Scientist: The target is a bacterial protein containing a C-type lysozyme inhibitor domain, and the binder is an antibody Fv.

Target sequence: MRTLTLLAASLLLAACSAPEQPMTGTMPGSDRDSHGCIGSAGYQWSPLVNQCVRLFEQGVRLNPTDTSQTSSAFVLFNADQTQAELHLPSGELLALTRQGAEGNWSWQGGDYILFPWKGYVLKSGDKVLYQGE

Starting Fv, heavy chain (HC) then light chain (LC): VH: EVQLQESGPSLVKPSQTLSLTCSVTGDSVTSGSWSWIRKFPGNKLEYMGYISSSGSTYYHPSLKSRISITRDTSKNQYYLQLNSVTTEDTATYYCASNSTQVWGAGTTVTVSS VL: DIVLTQSPATLSVTPGDSVSLSCRASQSINGFLHWYQQKSHESPRLLIKYADDLESGIPSRFSGSGSGTDFTLSINSVETEDFGMYFCQQVYTDPRTFGGGTKLEIK

Modelled complex:
Amino acid sequence: MRTLTLLAASLLLAACSAPEQPMTGTMPGSDRDSHGCIGSAGYQWSPLVNQCVRLFEQGVRLNPTDTSQTSSAFVLFNADQTQAELHLPSGELLALTRQGAEGNWSWQGGDYILFPWKGYVLKSGDKVLYQGE
Amino acid sequence: EVQLQESGPSLVKPSQTLSLTCSVTGDSVTSGSWSWIRKFPGNKLEYMGYISSSGSTYYHPSLKSRISITRDTSKNQYYLQLNSVTTEDTATYYCASNSTQVWGAGTTVTVSS
Amino acid sequence: DIVLTQSPATLSVTPGDSVSLSCRASQSINGFLHWYQQKSHESPRLLIKYADDLESGIPSRFSGSGSGTDFTLSINSVETEDFGMYFCQQVYTDPRTFGGGTKLEIK
């Protein structure tokens, strides 16, 4: 049923539960942001989880359904998946709150609804904007 | 860089409809979401609502019966319509980008007989 | 609705002083808080996004801290150009809400 979603969510849980990001700066990491996140190493700050994160590793990639768009959105879940952080290509960050019951979860915030469907689907109003891998 | 500019009347009579235009340059109104915010005398700010990238809207519950936010993508503009205004709607009205938190210059609207 | 309470309402200082402005949320908003400055006859200017991320082009004497319910904007060595209104805004849930503001004025 929606157990595929639980597996994907489990991967996100593992990513969210991963050890703290490395602060080694072993490569050219002189581009640290105000939180010490090394952008050249793919790290950016997440106000949801209060950590430097790599979205490509710890988040769920969402690809645009509009073929004229090339930029992906990303979703990062907190440890118990009660909340998610939506990263839009525009640079906007949104908090999404989990709704529903086990086996039928969605995450909602603003005009956005994220729900499991062959990966994940992100809607705004009635329009599907992004679809996960 | 994104720039926003409000335009519309500075004086509106009670019971009429307030209509404002936000002209956007440096970004598309279909990219991200776009809001209307007003500042009352006494420096109180109220987030009125927004139009999303898909064209869907959100309205503050206290305004929901009177507010409409729309856009014209060919002009790269979005609009505020506030029906049945009273003197309590006297404020400076701003348009703003939710993505970049850039605001327009603001336009002061007085509701008076 | 999430209420943001800013304190103090007015803060009178001499240029060169260091100050802290408080914003307290009625429930947790994690780090989803912005700080704005608004000078007379100007539009609000974003200073700090997401609690502690300094906006590009804003002087480094400005900093933000906090998470959850208690947030602080700090100005190290206030300059004459810093006088004006300061607002916090939560962007955690709709309706997004603003604090009542703190007026920073010359003593």

What is the site like?

Colleague: It spans several strands and adjoining loops, mixing leucines with polar and acidic residues. All structures and binding changes here are computed rather than measured. Numbering runs sequentially along each chain.

Scientist: The first trial is LC Tyr92Leu. The tyrosine hydrogen-bonds to target Gln83 and rests against Ala95. Is the variant predicted to bind worse?

Colleague: Yes, far worse, with no reliable binding pose. Leucine lacks both the ring and the hydroxyl, so it probably cannot reach or bond with Gln83.

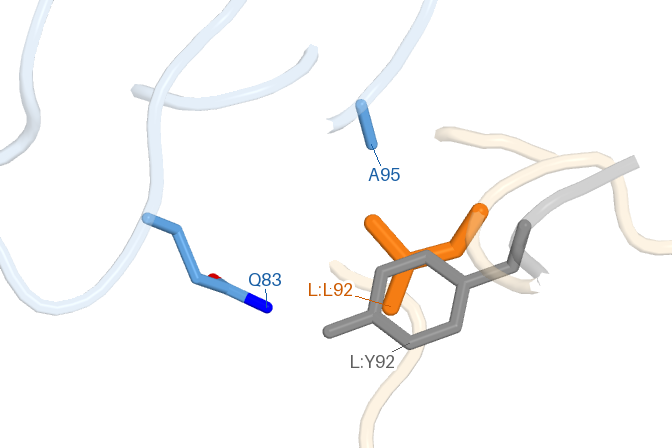
LC Tyr92Leu near target Gln83 and Ala95, with the old side chain gray, the new one orange and target residues blue. Throughout, dashed lines are the polar contacts of just the one model drawn; some don't hold up in repeat predictions, and the text doesn't count them.

Scientist: In HC Asn98Thr + LC Ala51Val, the asparagine grazes target Glu92 and the alanine has no lasting contact. Is this an upgrade?

Colleague: No, a large predicted downgrade, leaving the pose uncertain. The old contacts don't explain it. Either branched side chain might distort its loop.

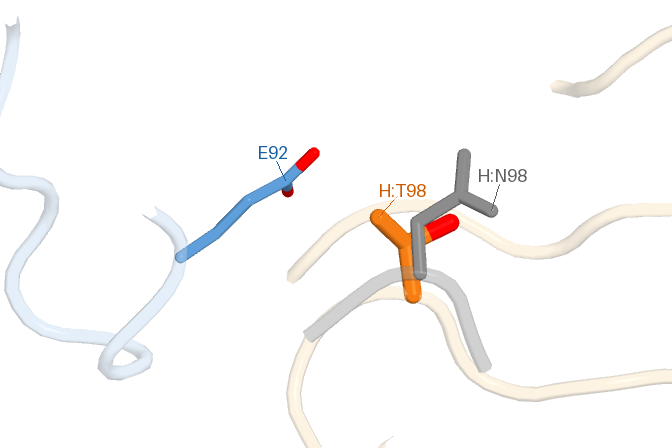
HC Asn98Thr beside target Glu92, overlaid on the earlier design's pose.

Scientist: Take HC Ser53Tyr + HC Ser54Gln. Ser53 brushes target Tyr112 and Leu129, while Ser54 hydrogen-bonds to Ser124 and Lys127. Does the pair improve, impair or maintain binding?

Colleague: It likely impairs it, by the prediction. HC Tyr53 bonds to target Tyr130, but HC Gln54 only leans on Leu129. Losing the serine's close bonds may outweigh the gain, though neither mutation is isolated.

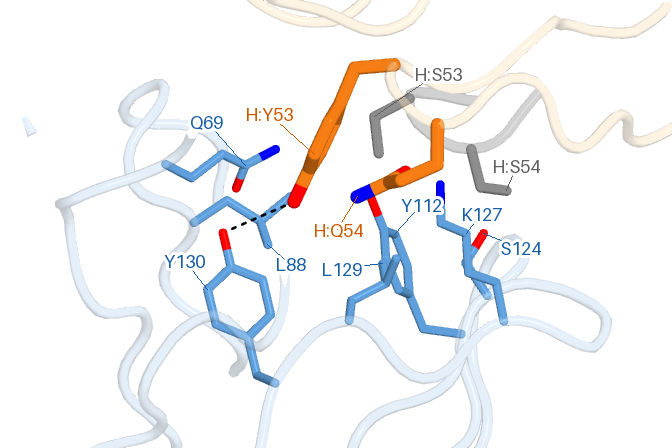
HC Ser53Tyr + HC Ser54Gln near target Ser124, Lys127, Leu129 and Tyr130.

Scientist: With HC Ser99Leu + LC Asp94Gly, the serine hydrogen-bonds to target Ser90 and the aspartate skims Gly110. Would the variant outcompete the running best?

Colleague: No, it is predicted to lose badly, and no dependable pose emerges. Leucine may suit that polar spot poorly, or glycine may loosen the LC loop.

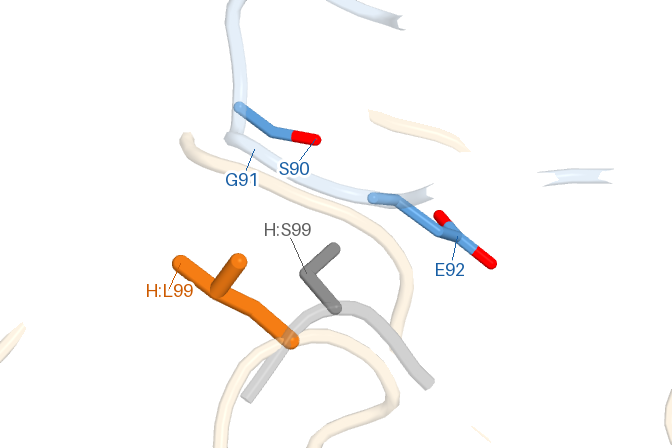
HC Ser99Leu near target Ser90, Gly91 and Glu92.

Scientist: Assume HC Ser53Gln is introduced alone, at the serine that brushes target Tyr112 and Leu129. Is binding predicted to drop?

Colleague: No, it's predicted to rise, making this the running best. Glutamine hydrogen-bonds to Tyr112 and lies against Leu129, apparently spanning a gap that serine leaves open.

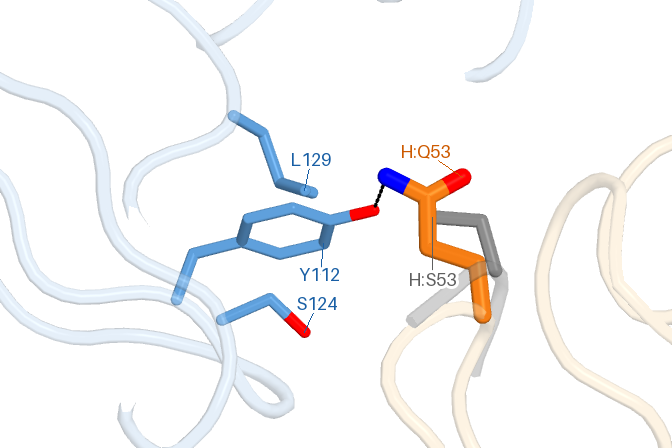
HC Ser53Gln near target Tyr112, Ser124 and Leu129.

Scientist: Consider HC Ser52His + LC Gly31Phe. The serine sits against target Asp111 and hydrogen-bonds to it, and the glycine makes a backbone bond with Pro47. Should this bind worse?

Colleague: Yes, far worse in the model, which cannot place it reliably. Histidine may crowd Asp111, or phenylalanine's rigid ring may fit badly near Pro47.

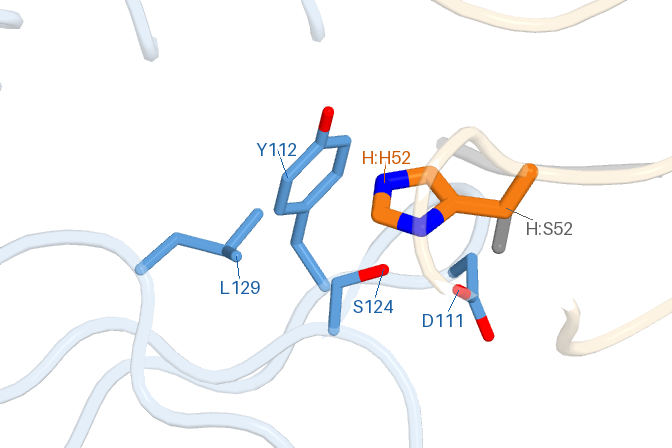
HC Ser52His near target Asp111 and Ser124, overlaid on the earlier design's pose.

Scientist: Is HC Gly32Ser an upgrade? The glycine has no persistent contact with the target.

Colleague: No, more of a predicted sidegrade. Serine only grazes target Ser90, probably too lightly to matter, and the running best stays.

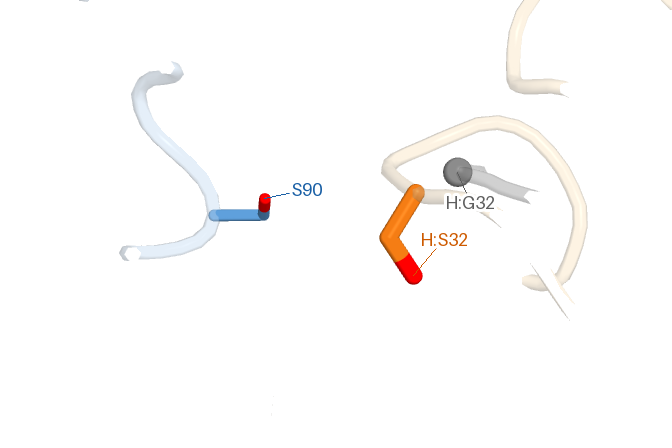
HC Gly32Ser beside target Ser90.

Scientist: In LC Gly31Arg + LC Phe32Tyr, the glycine has that backbone bond to target Pro47, and the phenylalanine contacts Pro47, Leu48, Glu85, Leu93, Leu94 and Ala95. What is your estimate for binding?

Colleague: The prediction is that it improves, so both mutations join the running best. LC Arg31 lies along target Pro47 and Asn50, bonding to the latter. LC Tyr32 packs less widely, but keeps Ala95 and hydrogen-bonds to Glu85. Elsewhere, HC Ser33 gains bonds to target Glu92, and HC Gln53 to Tyr130. Supplying donors to polar groups probably helps, though the credit can't be divided.

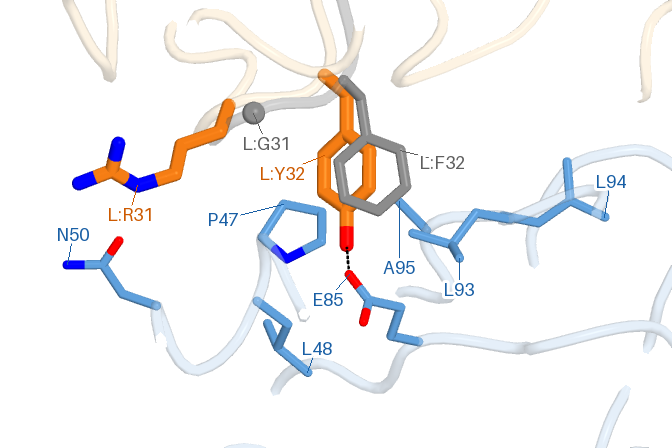
LC Gly31Arg + LC Phe32Tyr near target Pro47, Asn50, Glu85 and Ala95.

Scientist: HC Ser33 now bonds to target Glu92 through both backbone and side chain. Would HC Ser33Leu outcompete the running best?

Colleague: No, the model suggests it would lose. Leucine merely presses against Glu92, and HC Ser99 loses its contacts with target Ser90 and Glu92, although HC Gln53 regains its bond to Tyr112. The carboxylate seems to prefer a hydroxyl to a greasy neighbour.

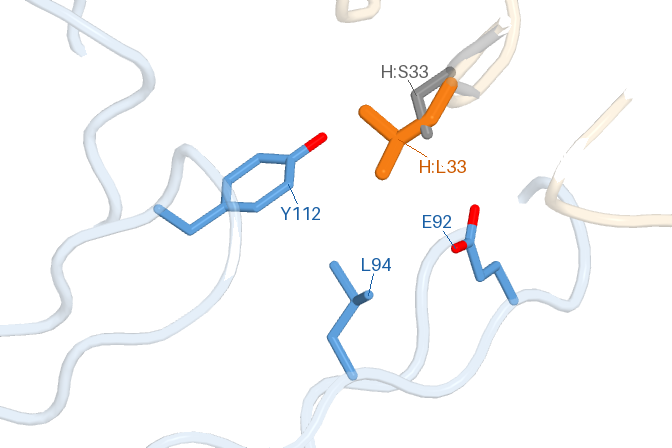
HC Ser33Leu near target Glu92, Leu94 and Tyr112.

Scientist: Suppose LC Asp53Ser goes in. The aspartate hydrogen-bonds to target Ser34 and rests on His35. Is a drop in binding expected?

Colleague: No, a rise is expected, and this becomes the running best. Serine hydrogen-bonds directly to His35. A small, neutral residue may also sit more comfortably beside the negative charge of LC Asp52.

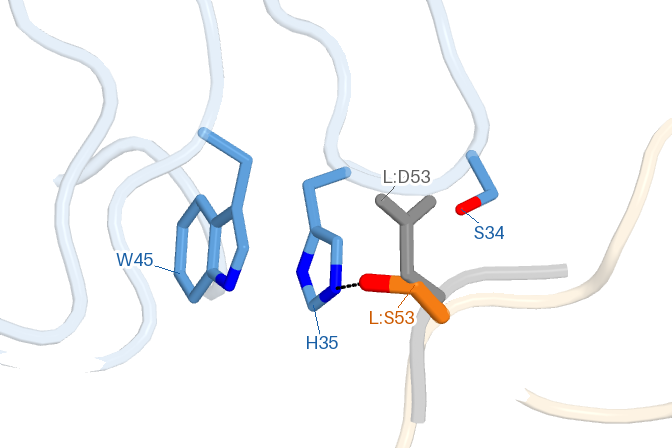
LC Asp53Ser near target Ser34, His35 and Trp45.

Scientist: LC Arg96 forms a salt bridge with target Glu92 in the starting design, but now only brushes Glu92 and Leu94. Is LC Arg96Asn going to bind worse?

Colleague: Yes, it is predicted to be much worse, without a trustworthy pose. Such faint contacts don't account for that. Arginine may offset Glu92's charge or support the surrounding loops.

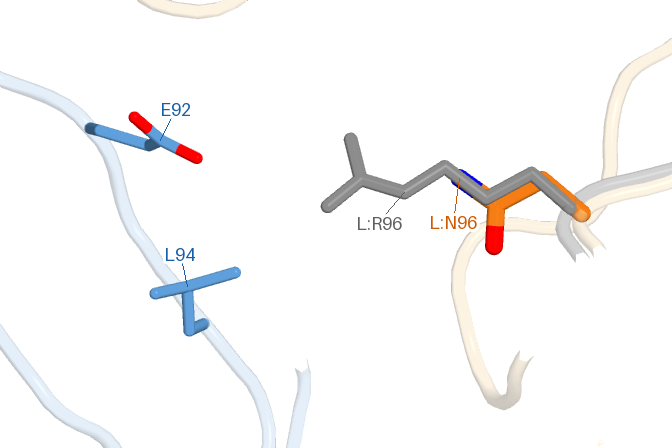
LC Arg96Asn near target Glu92 and Leu94, overlaid on the earlier design's pose.

Scientist: HC Ser99 hydrogen-bonds to target Ser90 and sits against Glu92. Would HC Ser99His be an upgrade?

Colleague: No, it is modelled as a sidegrade and isn't kept. Histidine packs against both residues, perhaps compensating for the lost Ser90 bond and for HC Ser33 losing its bonds to Glu92. So size alone is unlikely to explain the earlier result with leucine here.

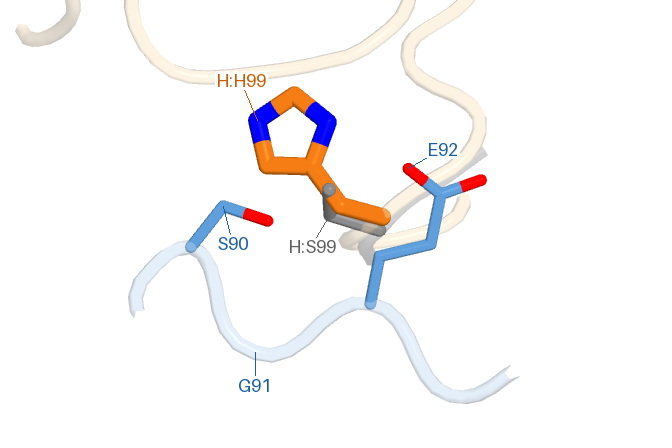
HC Ser99His near target Ser90, Gly91 and Glu92.

Scientist: HC Gln53 lies on target Leu129 and bonds to Tyr130. Estimate whether HC Gln53Met improves, impairs or maintains binding.

Colleague: It likely maintains predicted binding, so glutamine stays. Methionine nestles against target Leu88, Leu129 and Tyr130, while HC Ser52 loses its packing against Asp111. Hydrophobic contact can apparently stand in for the hydrogen bond, given similar reach.

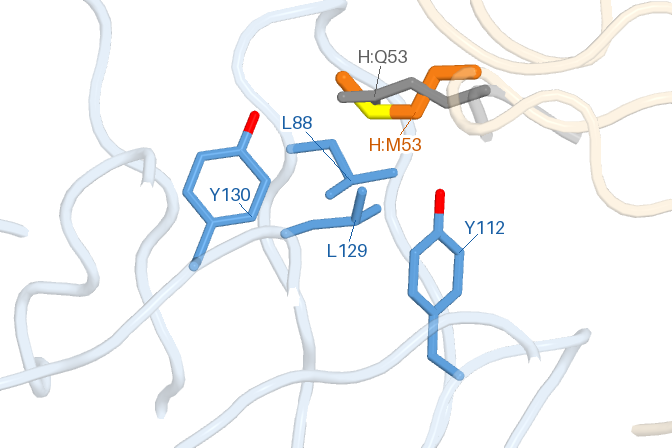
HC Gln53Met near target Leu88, Leu129 and Tyr130.

Scientist: Take HC Ser54Ala + LC Tyr50Asp. The serine bonds to target Ser124 and Lys127 and touches Leu129, while the tyrosine rests on Pro47 and Leu93. Could this outcompete the running best?

Colleague: No, it is expected to lose heavily, with its pose unresolved. Alanine removes a bonding hydroxyl, and aspartate puts a charge against a nonpolar patch. Either could be responsible.

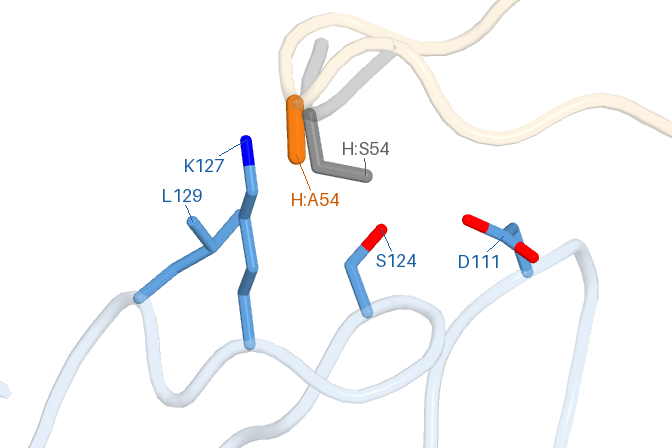
HC Ser54Ala near target Ser124, Lys127 and Leu129, overlaid on the earlier design's pose.

Scientist: Assume LC Arg96Ser is introduced, again replacing the arginine that brushes target Glu92 and Leu94. Is binding predicted to drop?

Colleague: Yes, predicted to drop sharply, with no convincing pose. Both shorter, neutral replacements fare badly, suggesting that arginine's charge or length matters more than its contacts reveal.

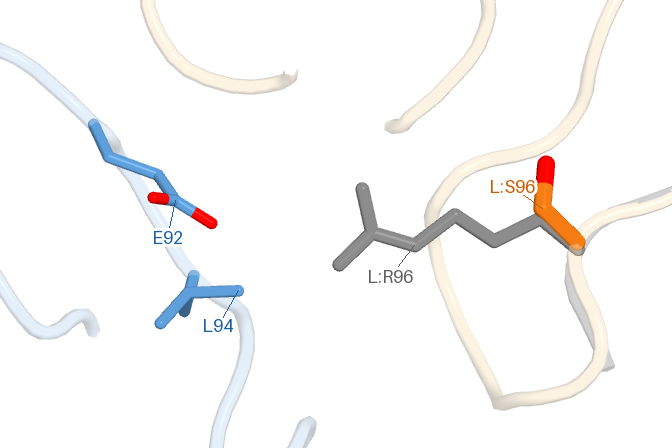
LC Arg96Ser near target Glu92 and Leu94, overlaid on the earlier design's pose.

Scientist: Which design is best overall?

Colleague: The one carrying HC Ser53Gln + LC Gly31Arg + LC Phe32Tyr + LC Asp53Ser. It is predicted to bind far better than the start, with a confidently modelled interface.

Final sequences: VH: EVQLQESGPSLVKPSQTLSLTCSVTGDSVTSGSWSWIRKFPGNKLEYMGYISQSGSTYYHPSLKSRISITRDTSKNQYYLQLNSVTTEDTATYYCASNSTQVWGAGTTVTVSS VL: DIVLTQSPATLSVTPGDSVSLSCRASQSINRYLHWYQQKSHESPRLLIKYADSLESGIPSRFSGSGSGTDFTLSINSVETEDFGMYFCQQVYTDPRTFGGGTKLEIK

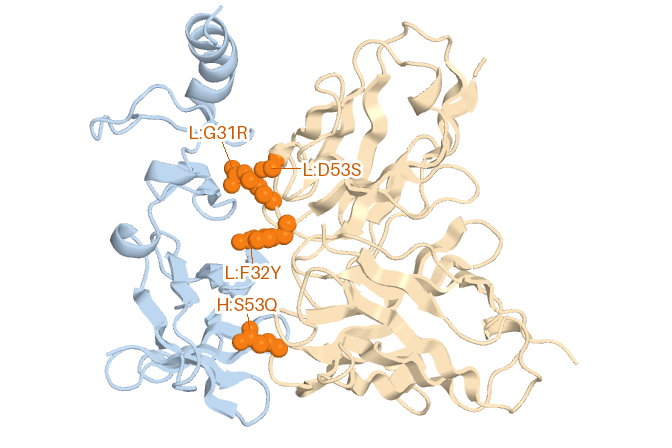
The final complex, with the target pale blue, the binder pale orange and side chains that differ from the start as orange spheres.

Scientist: What does this target want from a binder?

Colleague: On the HC, the predictions favor small hydroxyls: Ser33 facing target Glu92, Ser52 facing Asp111, and Ser54 facing Ser124, though the evidence for the last two comes from paired mutations. HC position 53 suits a long, flexible glutamine or methionine over target Leu129, and HC position 99 accepts serine or histidine.

On the LC, they favor Tyr92 reaching target Gln83, Arg96 near Glu92, and a small, neutral Ser53 at His35. LC Arg31 and Tyr32 help as a pair, meeting target Pro47, Asn50 and Glu85, while LC Tyr50 covers Pro47 and Leu93.

They argue against leucine in place of the hydrogen-bonding HC Ser33 or LC Tyr92, and against swapping LC Arg96 for a short, neutral residue, however lightly it seems to touch the target.